Engineer: How does a nanobody grip a mostly helical surface where charged side chains sit among small hydrophobic ones? That is the problem on this LysR family transcriptional regulator from Pseudomonadota.

The target sequence is: MDRFLSIEAFVRVAETRSFAEAARQLGVTNSVVTHRVQQLERFIEAPLFHRSTRHVRLSEVGETYYKQCAEAVCMLTDLTAPMRG

The starting nanobody is: QVQLVESGGGLVQAGDSLRVSCAGSGFAFRLYIMGWFRQAPGKEREFVASIFPAGVTDYADSVRGRFTISRDNAESMMYLQMNSLKPEDTAVYYCAASSDVSTPLTRPEDVDYWGQGTQVTVSS

Here is the predicted structure of the unmutated complex.
Amino acid sequence: MDRFLSIEAFVRVAETRSFAEAARQLGVTNSVVTHRVQQLERFIEAPLFHRSTRHVRLSEVGETYYKQCAEAVCMLTDLTAPMRG
Amino acid sequence: QVQLVESGGGLVQAGDSLRVSCAGSGFAFRLYIMGWFRQAPGKEREFVASIFPAGVTDYADSVRGRFTISRDNAESMMYLQMNSLKPEDTAVYYCAASSDVSTPLTRPEDVDYWGQGTQVTVSS
């Protein structure tokens, strides 16, 4: 459960390039988004974003993990999409 | 073999709506940033809209609020719904794809693959 929310938060930050905008789109606080991303970084034992930049940028590990995470999010969205003929 | 095929262009009146589509094949569509660019006669190709794999969008200021980009990853399709069309929107519309997910797709030089284009003509 927490793992999916952390992946969702990570993907949204990666695509918006902003923790604040990701929080706005997900309907949660900035601190919740930050916490979810940090949980994911602890799980994989690697940073997903560059730590020393003002601009939000994926790390090399972050780019690889994003591709895997985005695919997983797309698959779940497809399974829950309305059935139409 | 990578292909991007646009469809849905045509002649419409100012104020009308039109939807253009792009079908992608030969690459992992769901992992690419997809976008629309347009080129009017005598002008340079310009950014219209882009959409990331999980659905985050960007728009040029000239179309924001009137155009809506969307994608269907399961069918490898991208769409542009164009509402409140103006004569200034007359152009060839190009489907574009980029594998560089670290940067929004807003510049022609960042595009990996282009479609052949579909003509949209808006008469006054």

Analyst: Every structure and outcome here is a computed prediction, with no assay behind it. Numbering is sequential along each chain, not by an antibody scheme. Mutations are always in the binder, and the residues they contact are the target's.

Engineer: The first round is A54F, in CDR2, where Ala54 offers only a backbone hydrogen bond to Glu15. Is predicted affinity enhanced over the start?

Analyst: Yes, enhanced, so it becomes the running best. Phe54 keeps that bond and nestles against Val11, Glu15, Tyr66, Cys69, Ala70 and Val73. Covering this largely hydrophobic patch probably outweighs the loss of binder Arg30's salt bridge to Glu71.

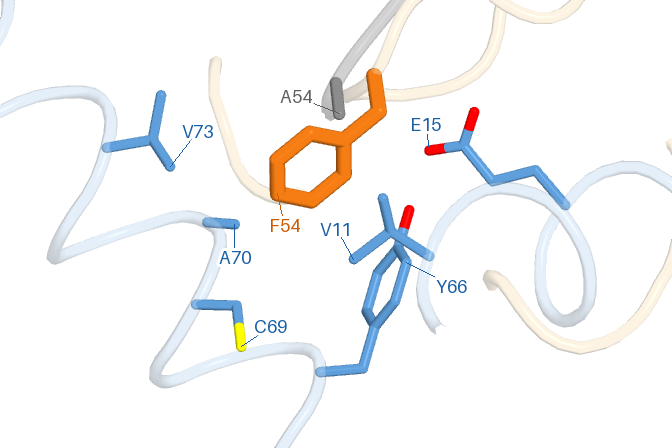
A54F beside target Val11, Glu15, Tyr66 and Ala70, with the old side chain gray, the new one orange and target residues blue. Only one of the repeated predictions is pictured each time, with dashes for its possible hydrogen bonds; the text follows the consensus of the predictions, so the two can differ.

Engineer: In CDR1, Arg30 now rests only against Cys74. If the running best acquires R30H, which way would predicted binding move?

Analyst: Upward, most likely, and the mutation is kept. His30 touches both Cys74 and Glu71 and hydrogen-bonds to the latter. A compact polar ring seems to fit better than a long, flexible chain.

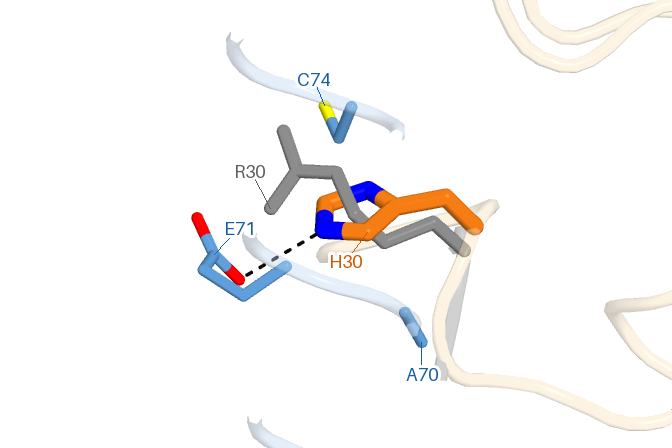
R30H beside target Ala70, Glu71 and Cys74.

Engineer: H30S/F54L replaces both that ring at Glu71 and the one on the hydrophobic patch. Does it compromise recognition?

Analyst: Yes, severely, in the prediction. Ser30 reaches only Cys74, and Leu54 misses Tyr66 and Cys69. New contacts elsewhere do not compensate. Both smaller side chains may cost something, but their shares cannot be separated.

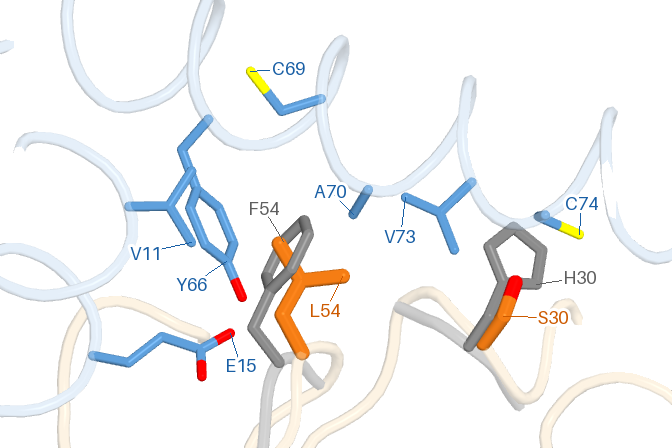
H30S/F54L beside target Val11, Tyr66, Cys69 and Cys74.

Engineer: Ser102 in CDR3 just grazes Arg17 and Glu63. After S102T, how well is the nanobody expected to bind?

Analyst: Probably about as well as before, so serine stays. Thr102 leans on Glu63, but an extra methyl beside a charged residue apparently adds little.

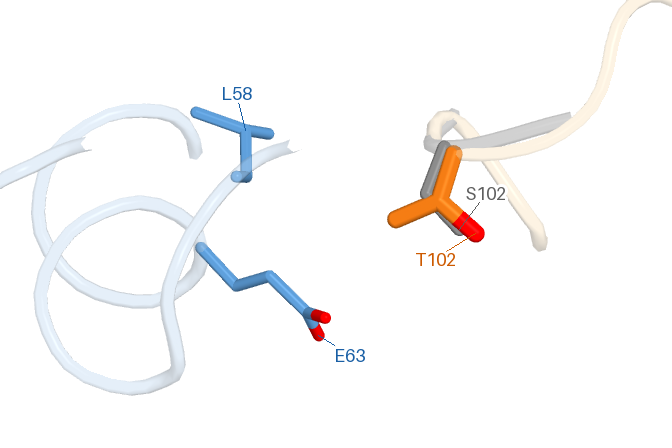
S102T beside target Leu58 and Glu63.

Engineer: H30F/L31N changes the histidine at Glu71 and Cys74, along with Leu31, which touches Ala70. Is predicted affinity enhanced?

Analyst: No, comparable, and neither is kept. Phe30 has no hydrogen bond but covers Ala70, Glu71 and Cys74, while Asn31 meets Lys67. Ring contact may substitute for the bond, though the two mutations could also offset each other.

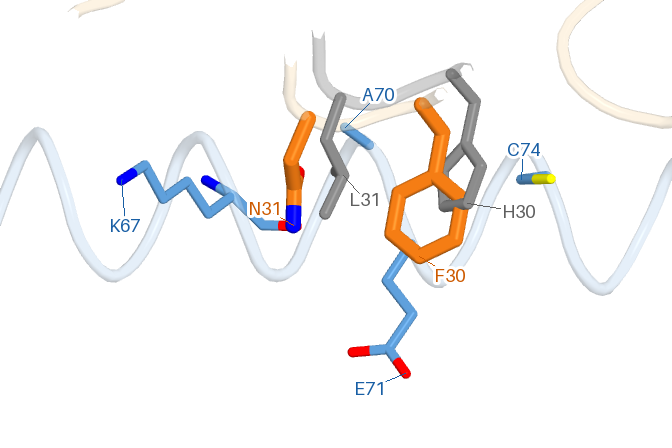
H30F/L31N beside target Lys67, Ala70, Glu71 and Cys74.

Engineer: In CDR2, Phe52 lies against Glu15 and Pro53 against Tyr66. With F52W/P53L, where would predicted binding go?

Analyst: Upward, most likely, and both join the running best. Trp52 stays on Glu15. Leu53 contacts Tyr66 and Ala70, and its backbone hydrogen-bonds to Glu15 and Tyr66. Binder Asp58 gains a salt bridge to Arg17, binder Ser99 a backbone bond to Lys67, and binder Val101 contact with Glu63. Replacing proline frees a backbone NH, which may help, but this round cannot divide the credit.

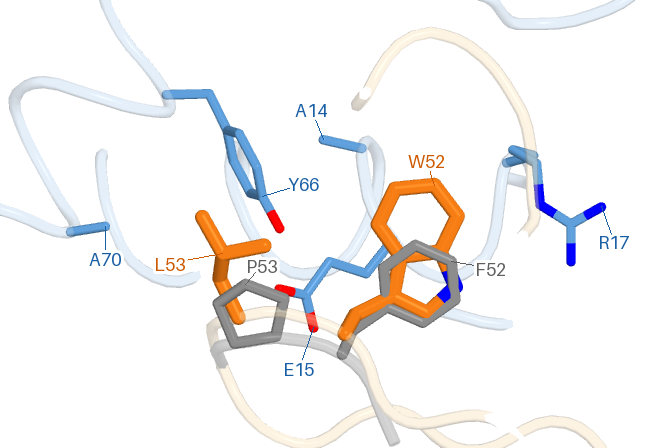
F52W/P53L beside target Glu15, Arg17, Tyr66 and Ala70.

Engineer: His30 still bonds to Glu71 and sits against it and Cys74. Does H30W compromise recognition?

Analyst: Yes, the prediction is weaker, so histidine stays. Trp30 keeps the hydrogen bond but no longer lies snugly against Glu71, and binder Leu53 leaves Ala70. The double ring may be too bulky.

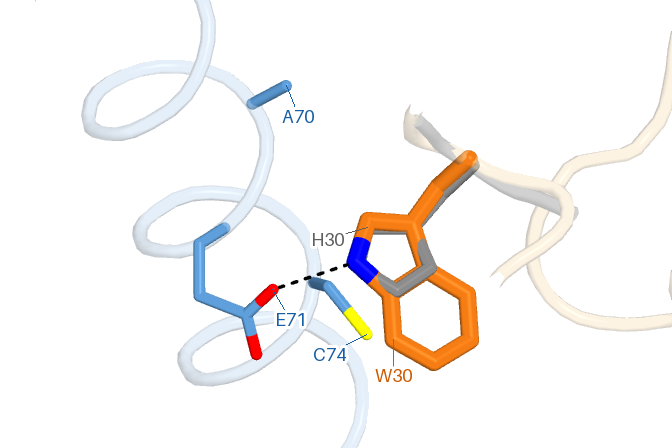
H30W beside target Ala70, Glu71 and Cys74.

Engineer: H30R/W52F restores the starting residues in place of His30, at Glu71 and Cys74, and Trp52, at Glu15. How well should that bind?

Analyst: Probably far less well than before, so it is dropped. Arg30 reaches only Cys74, while Phe52 still meets Glu15. The backbone bonds from binder Leu53 to Tyr66 and binder Ser99 to Lys67 disappear. Arginine has already trailed histidine, so the loss need not come from Phe52.

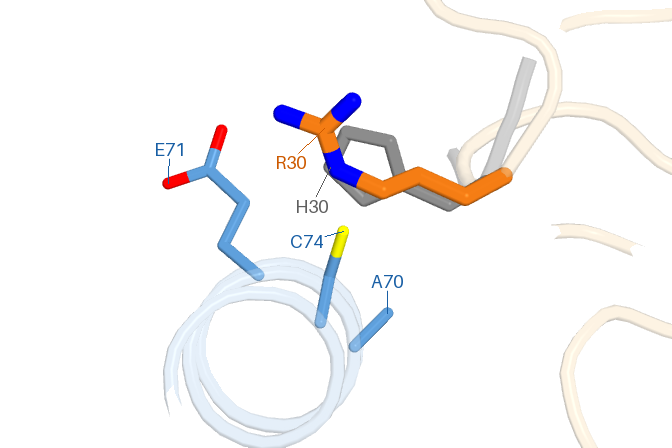
H30R beside target Ala70, Glu71 and Cys74.

Engineer: W52S alone removes the large ring lying against Glu15. Is predicted affinity enhanced?

Analyst: No, greatly diminished, and tryptophan stays. Ser52 hydrogen-bonds to Glu15, but binder Leu53 and Phe54 lose their backbone bonds to the target. The ring's bulk probably holds CDR2 in position.

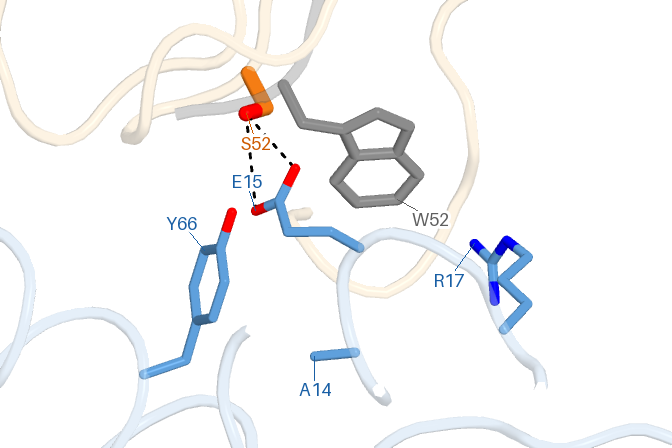
W52S beside target Ala14, Glu15, Arg17 and Tyr66.

Engineer: Pro104 in CDR3 rests against Arg17. If the running best acquires P104Y, which way would predicted binding move?

Analyst: Sharply downward, most likely, so proline stays. Tyr104 still meets Arg17, but binder His30 loses Glu71 and binder Leu53 loses its bond to Tyr66. Such scattered changes suggest that the whole nanobody shifts.

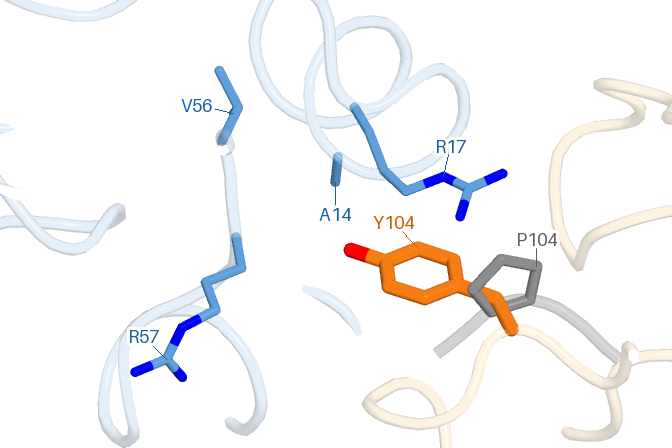
P104Y beside target Ala14, Arg17, Val56 and Arg57.

Engineer: Leu53 touches Tyr66 and Ala70, with backbone bonds to Glu15 and Tyr66. Does L53K compromise recognition?

Analyst: Yes, it is predicted to suffer badly, and leucine stays. Lys53 loses Ala70 and the Tyr66 bond, and binder His30 lets go of Glu71. A charged tip probably suits this hydrophobic spot poorly, especially near the target's Lys67.

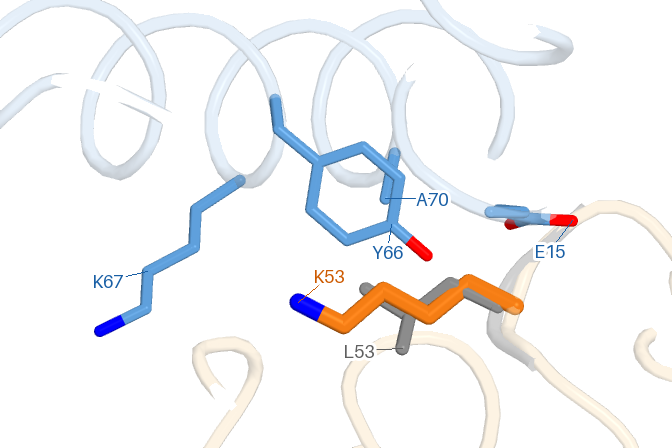
L53K beside target Glu15, Tyr66, Lys67 and Ala70.

Engineer: Phe54 covers the hydrophobic patch, and Gly55 only brushes Glu15. After F54Y/G55P, how well should the nanobody bind?

Analyst: Probably far less well than before, and the pair is dropped. No reliable bound arrangement emerges, so contacts cannot explain it. Proline may distort the turn, or the hydroxyl may fit poorly.

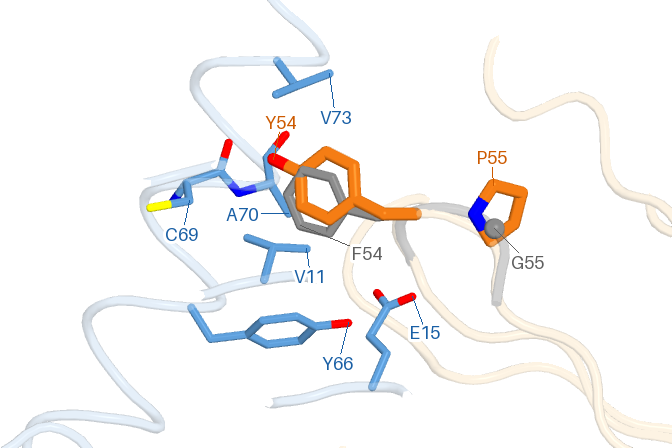
F54Y/G55P with target Val11, Glu15, Tyr66 and Ala70.

Engineer: L53V shortens the side chain that spans Tyr66 and Ala70. Is predicted affinity enhanced?

Analyst: No, diminished, so leucine remains. Val53 keeps the Glu15 bond and touches Tyr66, but loses Ala70 and the Tyr66 bond. The Arg17 salt bridge and Lys67 bond also go. Leucine's reach seems to matter as well as its hydrophobicity.

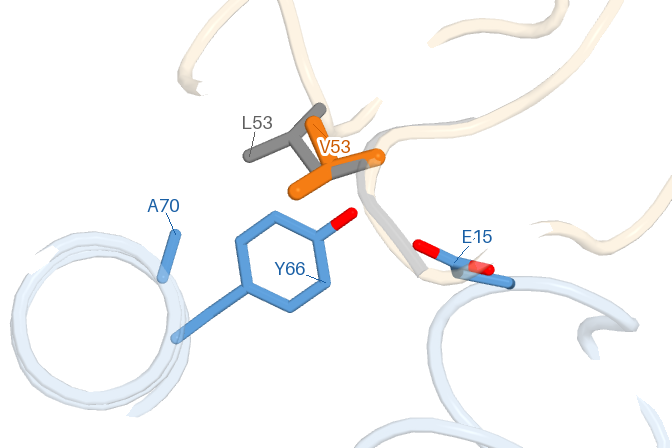
L53V beside target Glu15, Tyr66 and Ala70.

Engineer: Asp58 in CDR2 forms that salt bridge with Arg17. With D58N, where would predicted binding go?

Analyst: Probably nowhere; it stays flat, and the running best is unchanged. Asn58 makes no lasting contact, while binder Trp52 gains a hydrogen bond to the Glu15 backbone. Either the bridge is worth little or that bond compensates.

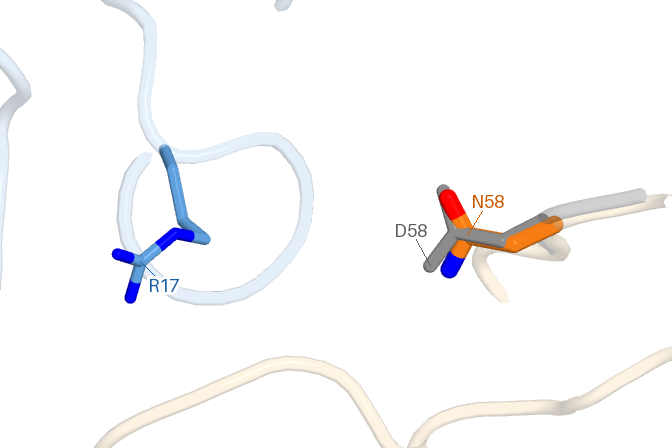
D58N beside target Arg17.

Engineer: F54Y alone adds a hydroxyl to the ring among Val11, Tyr66, Cys69 and Ala70. Does it compromise recognition?

Analyst: Yes, predicted recognition is compromised, so phenylalanine stays. Tyr54 keeps the ring's contacts and adds hydrogen bonds to the Cys69 and Ala70 backbone. However, binder Leu53 loses Ala70 and its Tyr66 bond, and the Arg17 bridge breaks. Accommodating the hydroxyl may displace the loop. The loss is smaller than with F54Y/G55P, suggesting that proline did additional harm.

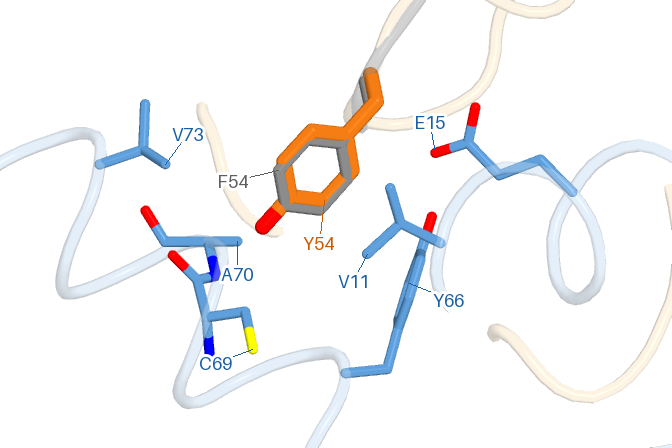
F54Y beside target Val11, Tyr66, Cys69 and Ala70.

Engineer: H30K puts a positive charge where histidine meets Glu71 and Cys74. How well is that expected to bind?

Analyst: Probably less well than before, so it is not kept. Lys30 touches only Cys74 and forms no salt bridge with Glu71. As with arginine, opposite charge seems a poor substitute for a well-fitted ring.

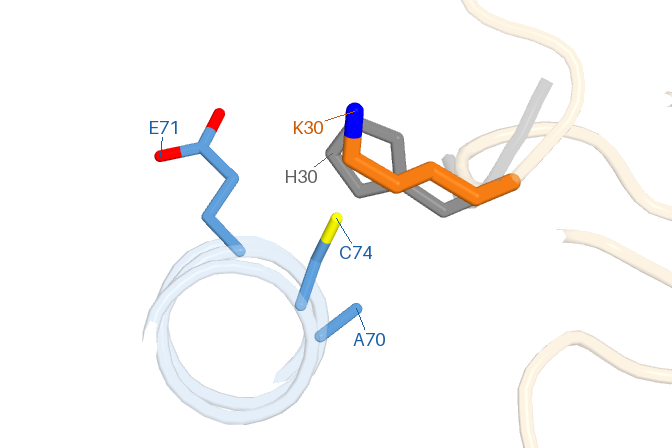
H30K beside target Ala70, Glu71 and Cys74.

Engineer: Which design is best overall?

Analyst: The one carrying R30H/F52W/P53L/A54F. It is predicted to bind far better than the start, with a confidently modelled interface.

Its sequence is: QVQLVESGGGLVQAGDSLRVSCAGSGFAFHLYIMGWFRQAPGKEREFVASIWLFGVTDYADSVRGRFTISRDNAESMMYLQMNSLKPEDTAVYYCAASSDVSTPLTRPEDVDYWGQGTQVTVSS

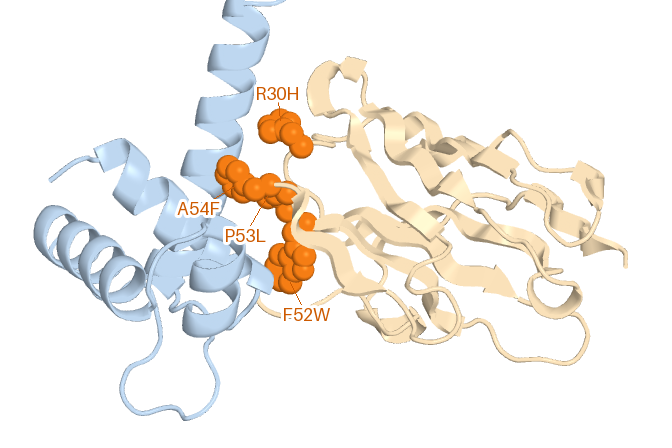
The final complex, with the target pale blue, the binder pale orange and side chains that differ from the start as orange spheres.

Engineer: What does this target want from a binder?

Analyst: The predictions favor a hydrophobic CDR2 whose backbone hydrogen-bonds to the target's Glu15 and Tyr66. That means phenylalanine at binder position 54 for the patch around Val11 and Ala70, leucine at 53 to span Tyr66 and Ala70, and a large aromatic at 52 against Glu15. Position 30 does well with a compact ring, such as histidine, touching both Glu71 and Cys74. Binder positions 58 and 102 tolerate the conservative swaps tried.

The predictions disfavor long cations or tryptophan at 30, serine at 52, lysine or valine at 53, tyrosine at 54 or 104, and probably proline at 55. On this surface, a new hydrogen bond is not expected to help if it unseats the neighboring contacts.